# A helical minibinder against a phage tail tube protein

The target was a phage tail tube protein from Negativicutes.

Target sequence: MSGTPVDGVDFLISVNTGTSDLPAYKILGGQRSATFKRQADEIDASSKTSEGWKDTIPGLRSWGIDADALVLEGDEAYAKLDECYMNRTPVDIKYTRKDGSFWTGKATITDLSESSPHNDVATYTLTLSGIGKPVRTEAEIAGEEDNA

Starting binder sequence: HSEEEEEEAARLARILRAKIARLEEFMAELRERLRENARAYGRGSVYYKLLMEAYEFFERNRDRARERLRAL

A model of the two together, with the target as the first chain:
């Protein structure tokens, strides 16, 4: 199977439970799916010469993450998200792709909603709104196996 | 009341069995993703290690739920 038009998750979200100086990124233990979004505002630059077609130029850029996960015991990342949401403080996020490349950035938690169905595992949804520019780190090229 | 205790234990057992089944479904999905990533990028890759961390997290939770079920 090439491509993945129906793949739910091909990357993993981690949350910094440490400090900026001594980071400790922990994965969302129960992560099920996630979407990394990047968007730009449209600025309408249409004129009479556009002949009824919209001319646009890019405005401010933003990024965000939508995710859902299971609520599982011992999830340090979830605990940090809950703390940051309740304290209205931003959280440091790492988003790792299959090739090992990743994005890091600071985000505001705009949604952290829990659902507790009767006879199933509880779930939560998470919406992150990025603060400023995310930073991309390329995957390191490993040798034949690894350097060990 | 004894009857109430039996009903509560049965309810908890049902919940635990559903949780275990659900966790095992996700663990199977993660095993497949681990195999795919290992083929594409090797077992030393950052992503494989993160997937393995997730798998172990689900496994601990599944084991904990099994222990609770046995205690009923």

All structures and outcomes described here were computed by a model, and none was measured in an experiment.

## The target's Lys98 and Leu72 loops

The first step, Asn37→Gln in the binder's first helix, was predicted to improve binding over the starting design. Both amides formed a hydrogen bond to the backbone of the target's Lys98, so the contacts alone did not explain the gain. Glutamine is longer by one methylene and may have reached that backbone with less strain. This design became the reference, the best so far, on which the next change was made.

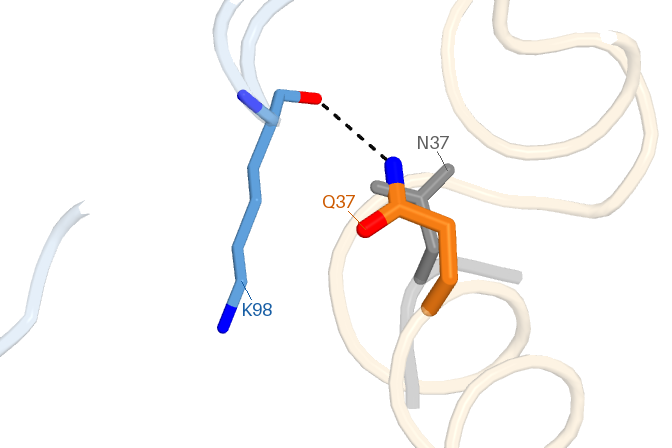
Asn37→Gln beside the target's Lys98, with the old side chain in gray, the new one in orange and target residues in blue. Only one of the repeated predictions is pictured each time, with dashes for its possible hydrogen bonds; the text goes by what most predictions agree on, which may be fewer bonds.

With Phe57→Leu, in the second helix, the modelled interaction got stronger. Phenylalanine had rested against the target's Gly29 and the loop formed by Leu72, Glu73, Gly74 and Asp75. Leucine kept all of these contacts except Glu73, and the binder's Ala54 came to lie against the target's Gly29. The smaller hydrophobic side chain may have let the helix settle closer to this glycine-rich surface. Leu57 was carried forward.

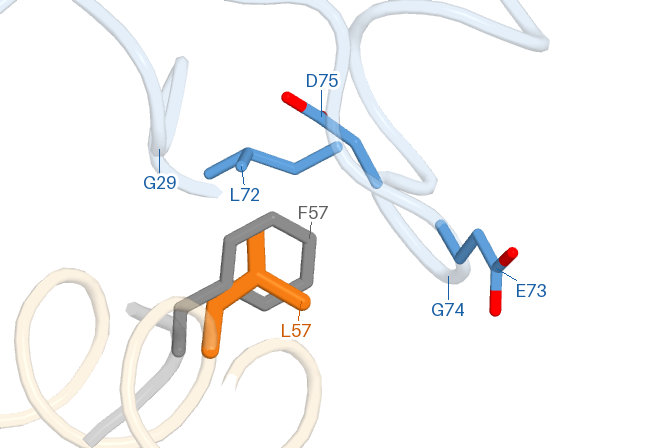
Phe57→Leu with the target's Gly29, Leu72, Glu73, Gly74 and Asp75.

Leu57→Ala + Arg68→Lys was expected to reduce affinity. Alanine only grazed the target's Leu72 and no longer reached Gly29, Gly74 or Asp75, whereas lysine preserved the salt bridge that arginine had made with the target's Glu73. The lost packing at position 57 was the likelier cause, although this step alone could not separate the two changes. The reference kept Leu57 and Arg68.

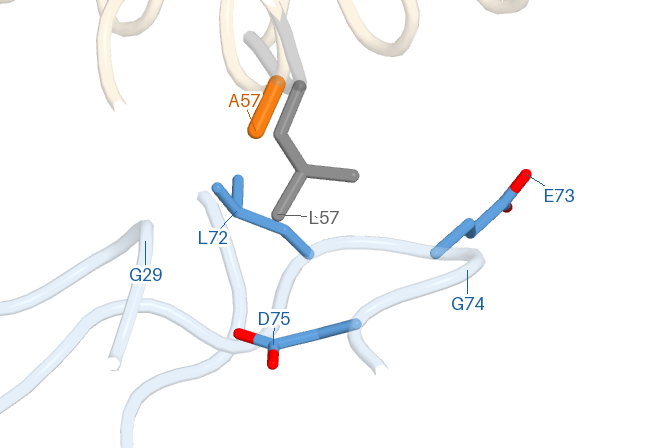
Leu57→Ala with the target's Gly29 and residues Leu72 to Asp75.

## The target's Asn119 loop and Leu12 patch

Ile15→Met, in the first helix, left predicted binding about the same. Isoleucine had no lasting contact with the target in the reference, and methionine merely brushed the target's Asn119. So glancing a touch on a polar loop probably buried little surface, and the change was not kept.

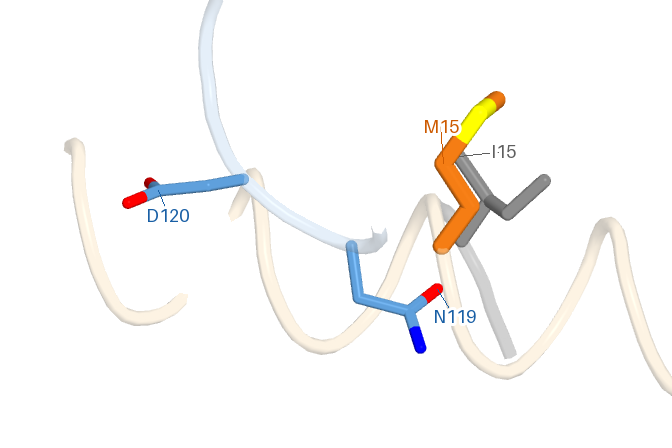
Ile15→Met near the target's Asn119 and Asp120.

Tyr47→Met was predicted to be tolerated, without an advantage. Near the start of the second helix, tyrosine had formed hydrogen bonds to the backbone and side chain of the target's Asp10, while packing against Asp10, Phe11, Leu12, Thr96, Arg97 and Lys98. Methionine gave up Asp10 entirely but covered the rest of the patch. This suggested that filling the site mattered more than the hydrogen bonds of the hydroxyl group. Tyr47 stayed in the reference.

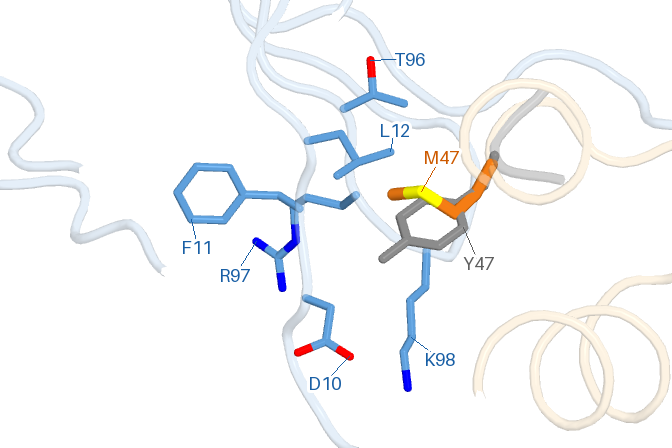
Tyr47→Met with the target's Asp10, Phe11, Leu12, Thr96, Arg97 and Lys98.

For Tyr47→Leu + Leu57→Val, the modelled interaction got much weaker. Leucine at position 47 retained only the target's Leu12 and Lys98, and valine at position 57 only Leu72. The binder's Arg68 also lost its salt bridge to the target's Glu73, and a new contact between the binder's Arg33 and the target's Val9 did not make up for the losses. Both replacements were hydrophobic but shorter, so they probably left two patches underfilled at once. Neither was tested alone, and neither was kept.

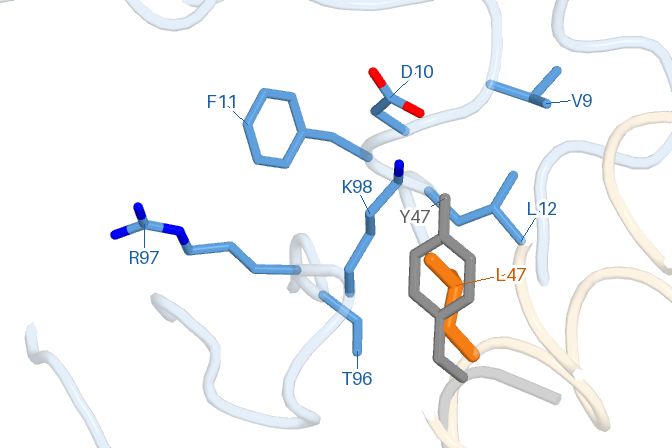
Tyr47→Leu with the target's Val9 to Leu12 and Thr96 to Lys98.

## Around the rim of the interface

Glu53→Phe made no appreciable difference to expected affinity. Glutamate, in the second helix, had leaned on the target's Ile27, and phenylalanine did the same. An aromatic ring might seem the better partner for isoleucine, but it found no further contact, and the salt bridge from the binder's Arg68 to the target's Glu73 was absent in this model. The reference was unchanged.

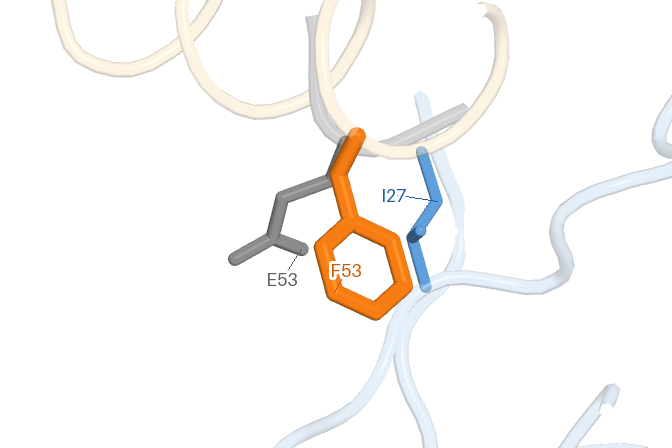
Glu53→Phe beside the target's Ile27.

Arg68→Lys, now made alone, was predicted to be neutral. Near the end of the second helix, either positive side chain could form the salt bridge with the target's Glu73. This supported the inference that Leu57→Ala had caused the predicted loss when the two were combined. Arg68 was retained.

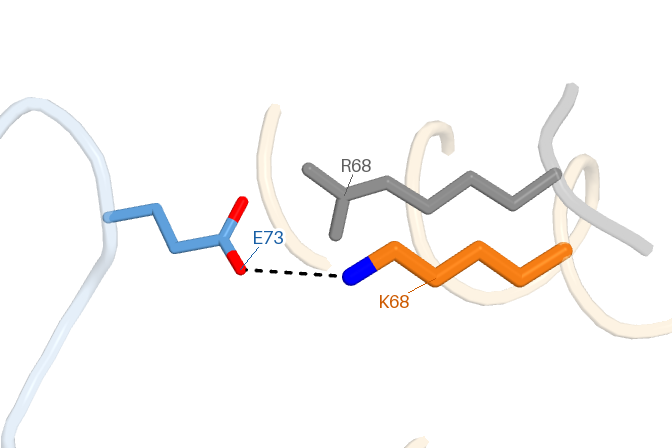
Arg68→Lys beside the target's Glu73.

The design carrying Ile15→Leu was predicted to bind about as tightly as the reference. Leucine lay against the target's Asn119, where isoleucine had made no regular contact. As with methionine, bringing a hydrophobic group to this polar residue appeared to offer little, and Ile15 remained.

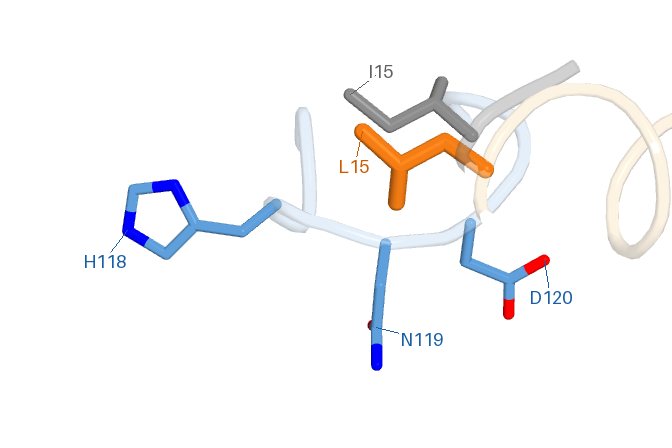
Ile15→Leu near the target's His118, Asn119 and Asp120.

Gln37→Met was expected neither to enhance nor to reduce affinity. The hydrogen bond to the backbone of the target's Lys98 gave way to packing against the same residue. Since glutamine and methionine are similar in length, and the shorter asparagine had fared worse than glutamine, reach may have counted for more here than the amide itself. Gln37 was kept.

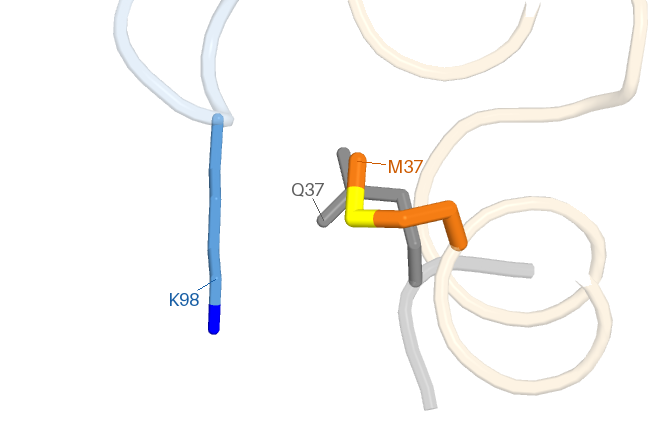
Gln37→Met beside the target's Lys98.

## Along the binder's second helix

Ala54→Lys + Phe58→Thr was predicted to be advantageous. Alanine had touched only the target's Gly29. Lysine extended across Leu12, Ile27 and Gly29 and formed hydrogen bonds to the backbone of Gly29 and Gln31, using both its hydrocarbon stem and its amino tip. One helical turn away, phenylalanine had covered the target's Gly30, Leu70 and Leu72, while threonine scarcely reached Leu72. The binder's Phe26 gained contact with the target's Gly30, and the binder's Glu53 lost contact with the target's Ile27.

Removing the ring at position 58 may have made room for the lysine and for Phe26. The changes were never tested apart, however, so the predicted gain belonged to the pair. Both entered the reference.

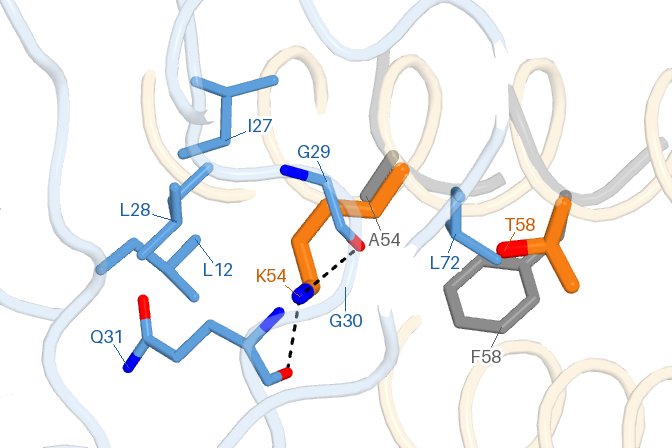
Ala54→Lys + Phe58→Thr with the target's Leu12, Ile27 to Gln31, and Leu72.

After Arg64→Leu, the modelled interaction was essentially as strong as before. Arginine's salt bridge to the target's Glu73 was reduced to a faint touch, while the binder's Arg33 gained a hydrogen bond to the backbone of the target's Val9. Salt bridges at the edge of an interface compete with water and often contribute little, and the binder's Arg68 was still available to Glu73. The change was not adopted.

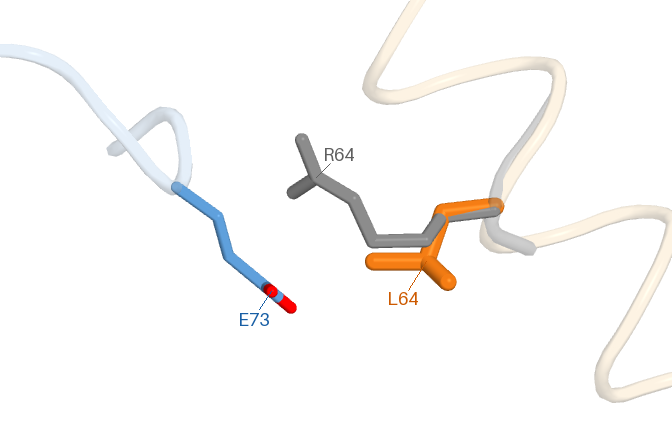
Arg64→Leu beside the target's Glu73.

Val46→Pro + Arg64→Leu was also predicted to be tolerated, with no gain. Valine had just skimmed the target's Thr96, and proline sat against Gly100 instead. Leucine again gave up the salt bridge to the target's Glu73. Proline is often accommodated in the first turn of a helix, which may be why it carried no evident cost here. The reference kept Val46 and Arg64.

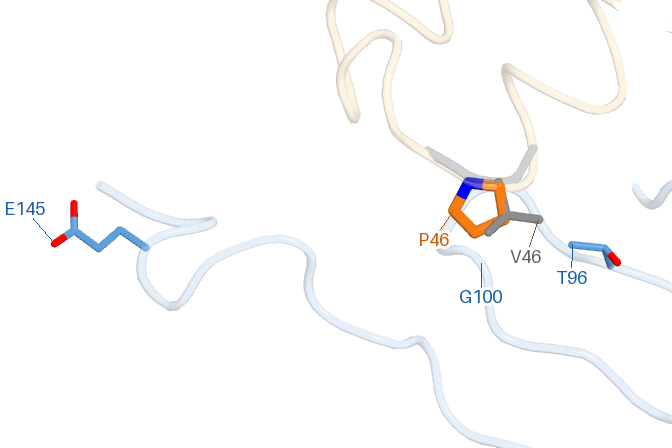
Val46→Pro near the target's Thr96, Gly100 and Glu145.

## The first helix and the start of the second

Leu16→Tyr had no clear effect on predicted binding. Neither side chain made sustained contact with the target from this position in the first helix, so the added ring and hydroxyl had no partner across the interface. Leu16 was retained.

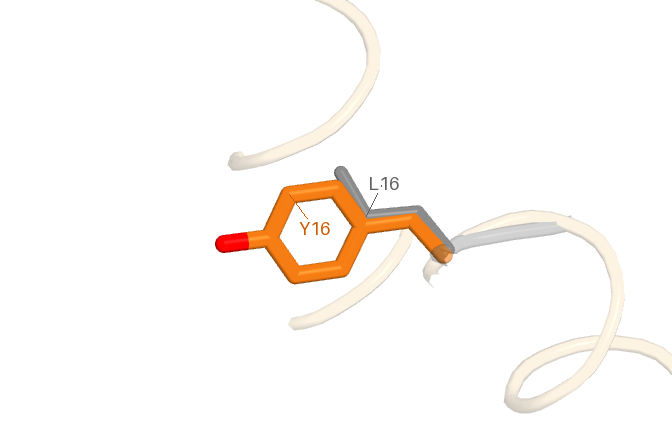
Leu16→Tyr, with no target residue close enough to be drawn.

Expected affinity likewise held steady with Glu6→Arg. The change reversed a charge near the binder's amino terminus, but both residues stayed clear of the target. A contact appeared between the binder's Ala18 and the target's Asn119, apparently to little effect. The reference stood.

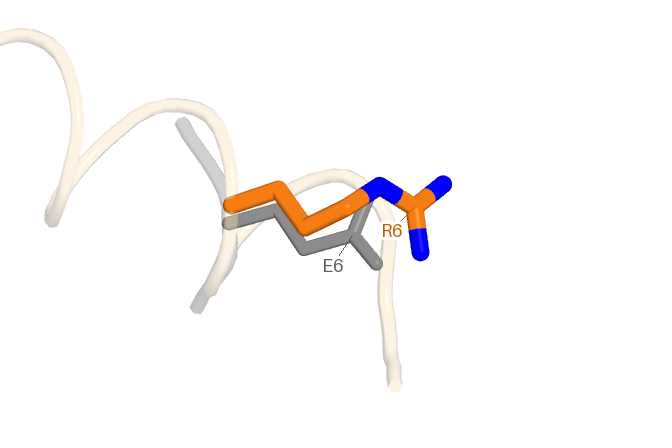
Glu6→Arg, with no target residue close enough to be drawn.

Arg33→Gln was predicted neither to improve nor to impair binding. Arginine had only lightly touched the target's Asp10 and Leu12, and glutamine made no persistent contact. Hydrogen bonds from the binder's Tyr47 to the target's Asp10 backbone, and from the binder's Lys54 to the target's Gly29 backbone, also dropped out. That they could go without a clear penalty suggested that neither was essential. Arg33 was kept.

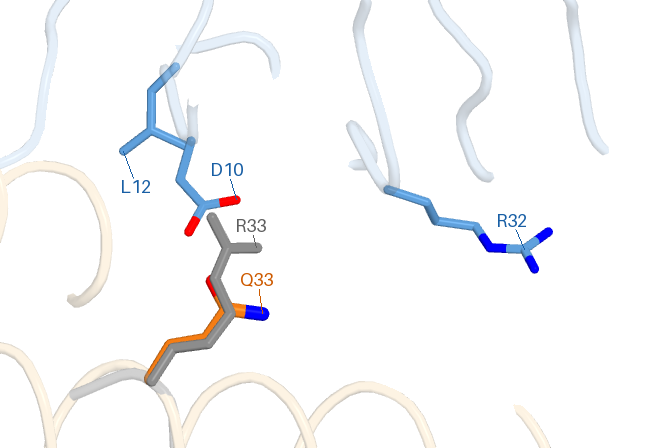
Arg33→Gln near the target's Asp10, Leu12 and Arg32.

With Val46→Thr, the modelled interaction got neither stronger nor weaker. Threonine has nearly the shape of valine and made the same marginal contact with the target's Thr96, its hydroxyl finding no partner on the target. The binder's Ala18 again met the target's Asn119. Val46 remained.

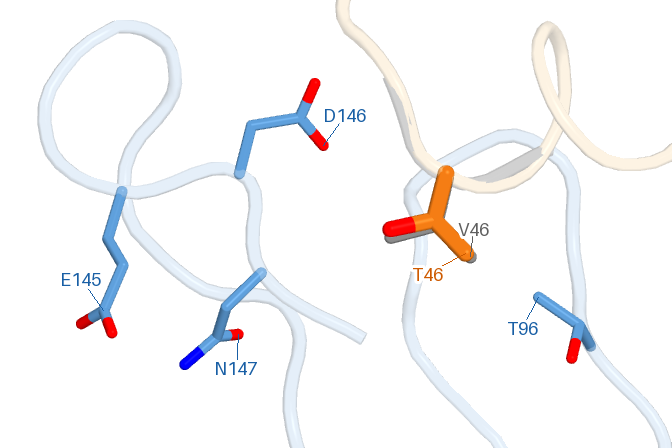
Val46→Thr near the target's Thr96, Glu145, Asp146 and Asn147.

Leu16→Tyr + Arg33→Gln was predicted to bind much like the reference, as each change had separately. Neither new side chain engaged the target. The binder's Lys54 lost its packing against the target's Leu12 and its hydrogen bond to the Gly29 backbone, which suggested some latitude in how the lysine lay. The pair was not carried forward.

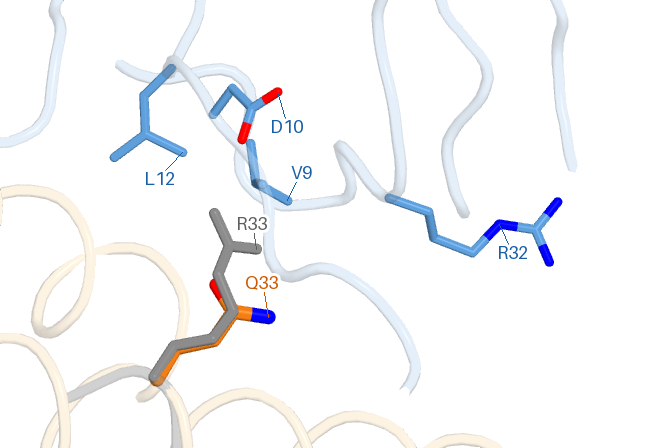
Arg33→Gln near the target's Val9, Asp10, Leu12 and Arg32.

Arg11→Thr was expected to leave affinity about where it was. Arginine, early in the first helix, had made only a fleeting contact with the target's His118, and the shorter threonine did not hold even that. Little seemed to depend on this contact, and the reference was unchanged.

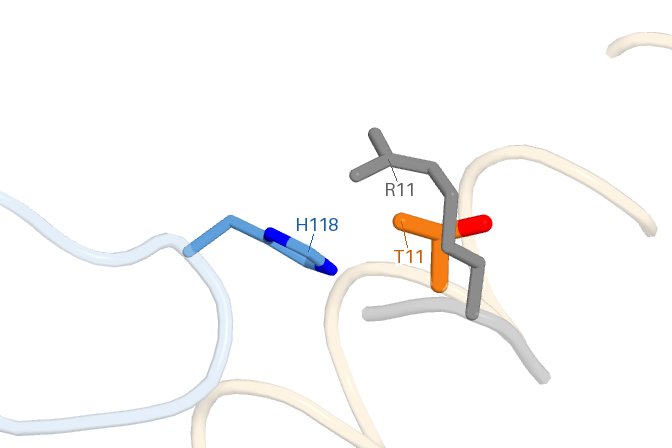
Arg11→Thr near the target's His118.

## The whole interface

The best design overall carried Asn37→Gln + Ala54→Lys + Phe57→Leu + Phe58→Thr. It was predicted to bind far more tightly than the starting design, and its interface was modelled with confidence.

Final binder sequence: HSEEEEEEAARLARILRAKIARLEEFMAELRERLREQARAYGRGSVYYKLLMEKYELTERNRDRARERLRAL

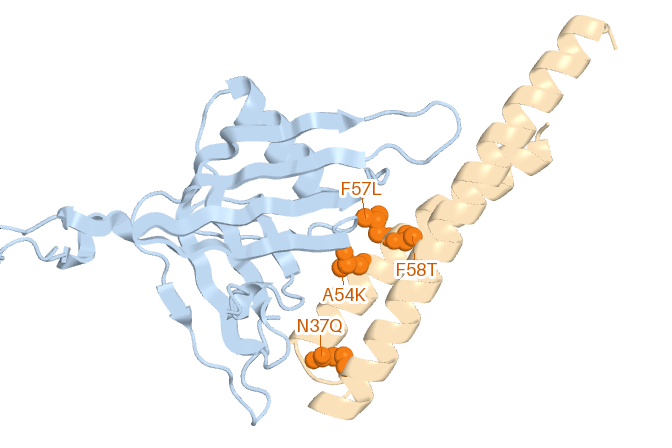
The final complex, with the target in pale blue, the binder in pale orange and the side chains that differ from the start as orange spheres.

The predictions favored side chains whose length suited each patch of the target, especially along the binder's second helix. Position 47 was best served by a long or aromatic residue, tyrosine or methionine, spanning the target's Leu12 and Thr96 to Lys98. Leucine was preferred at position 57, against the target's Leu72, Gly74 and Asp75. Lysine at 54, reaching the backbone of the target's Gly29 and Gln31, was favored together with the small threonine at 58. In the first helix, position 37 suited glutamine or methionine, both able to reach the target's Lys98.

Other binder residues supported the modelled interface but were never varied, so their preferences remained unknown. Leu50 and Leu51 covered the target's Leu12, Phe26 lay on Gly30, Arg32 and Leu70, and Tyr41 rested on Lys98 and Asp99. The binder's Lys19, Arg22 and Leu23 met the target's Val121, with Arg22 also forming a salt bridge to Asp120, and the binder's Asn61 bonded to the backbone of the target's Glu73.

The predictions argued against phenylalanine or alanine at binder position 57, and above all against shortening 47 and 57 together to leucine and valine. Either salt bridge to the target's Glu73, from Arg64 or Arg68, appeared dispensable on its own, and the changes tried at binder positions 6, 11, 15, 16, 33, 46 and 53 brought no predicted benefit. Close packing at the center of the interface was favored over added bulk or altered charge at its edge.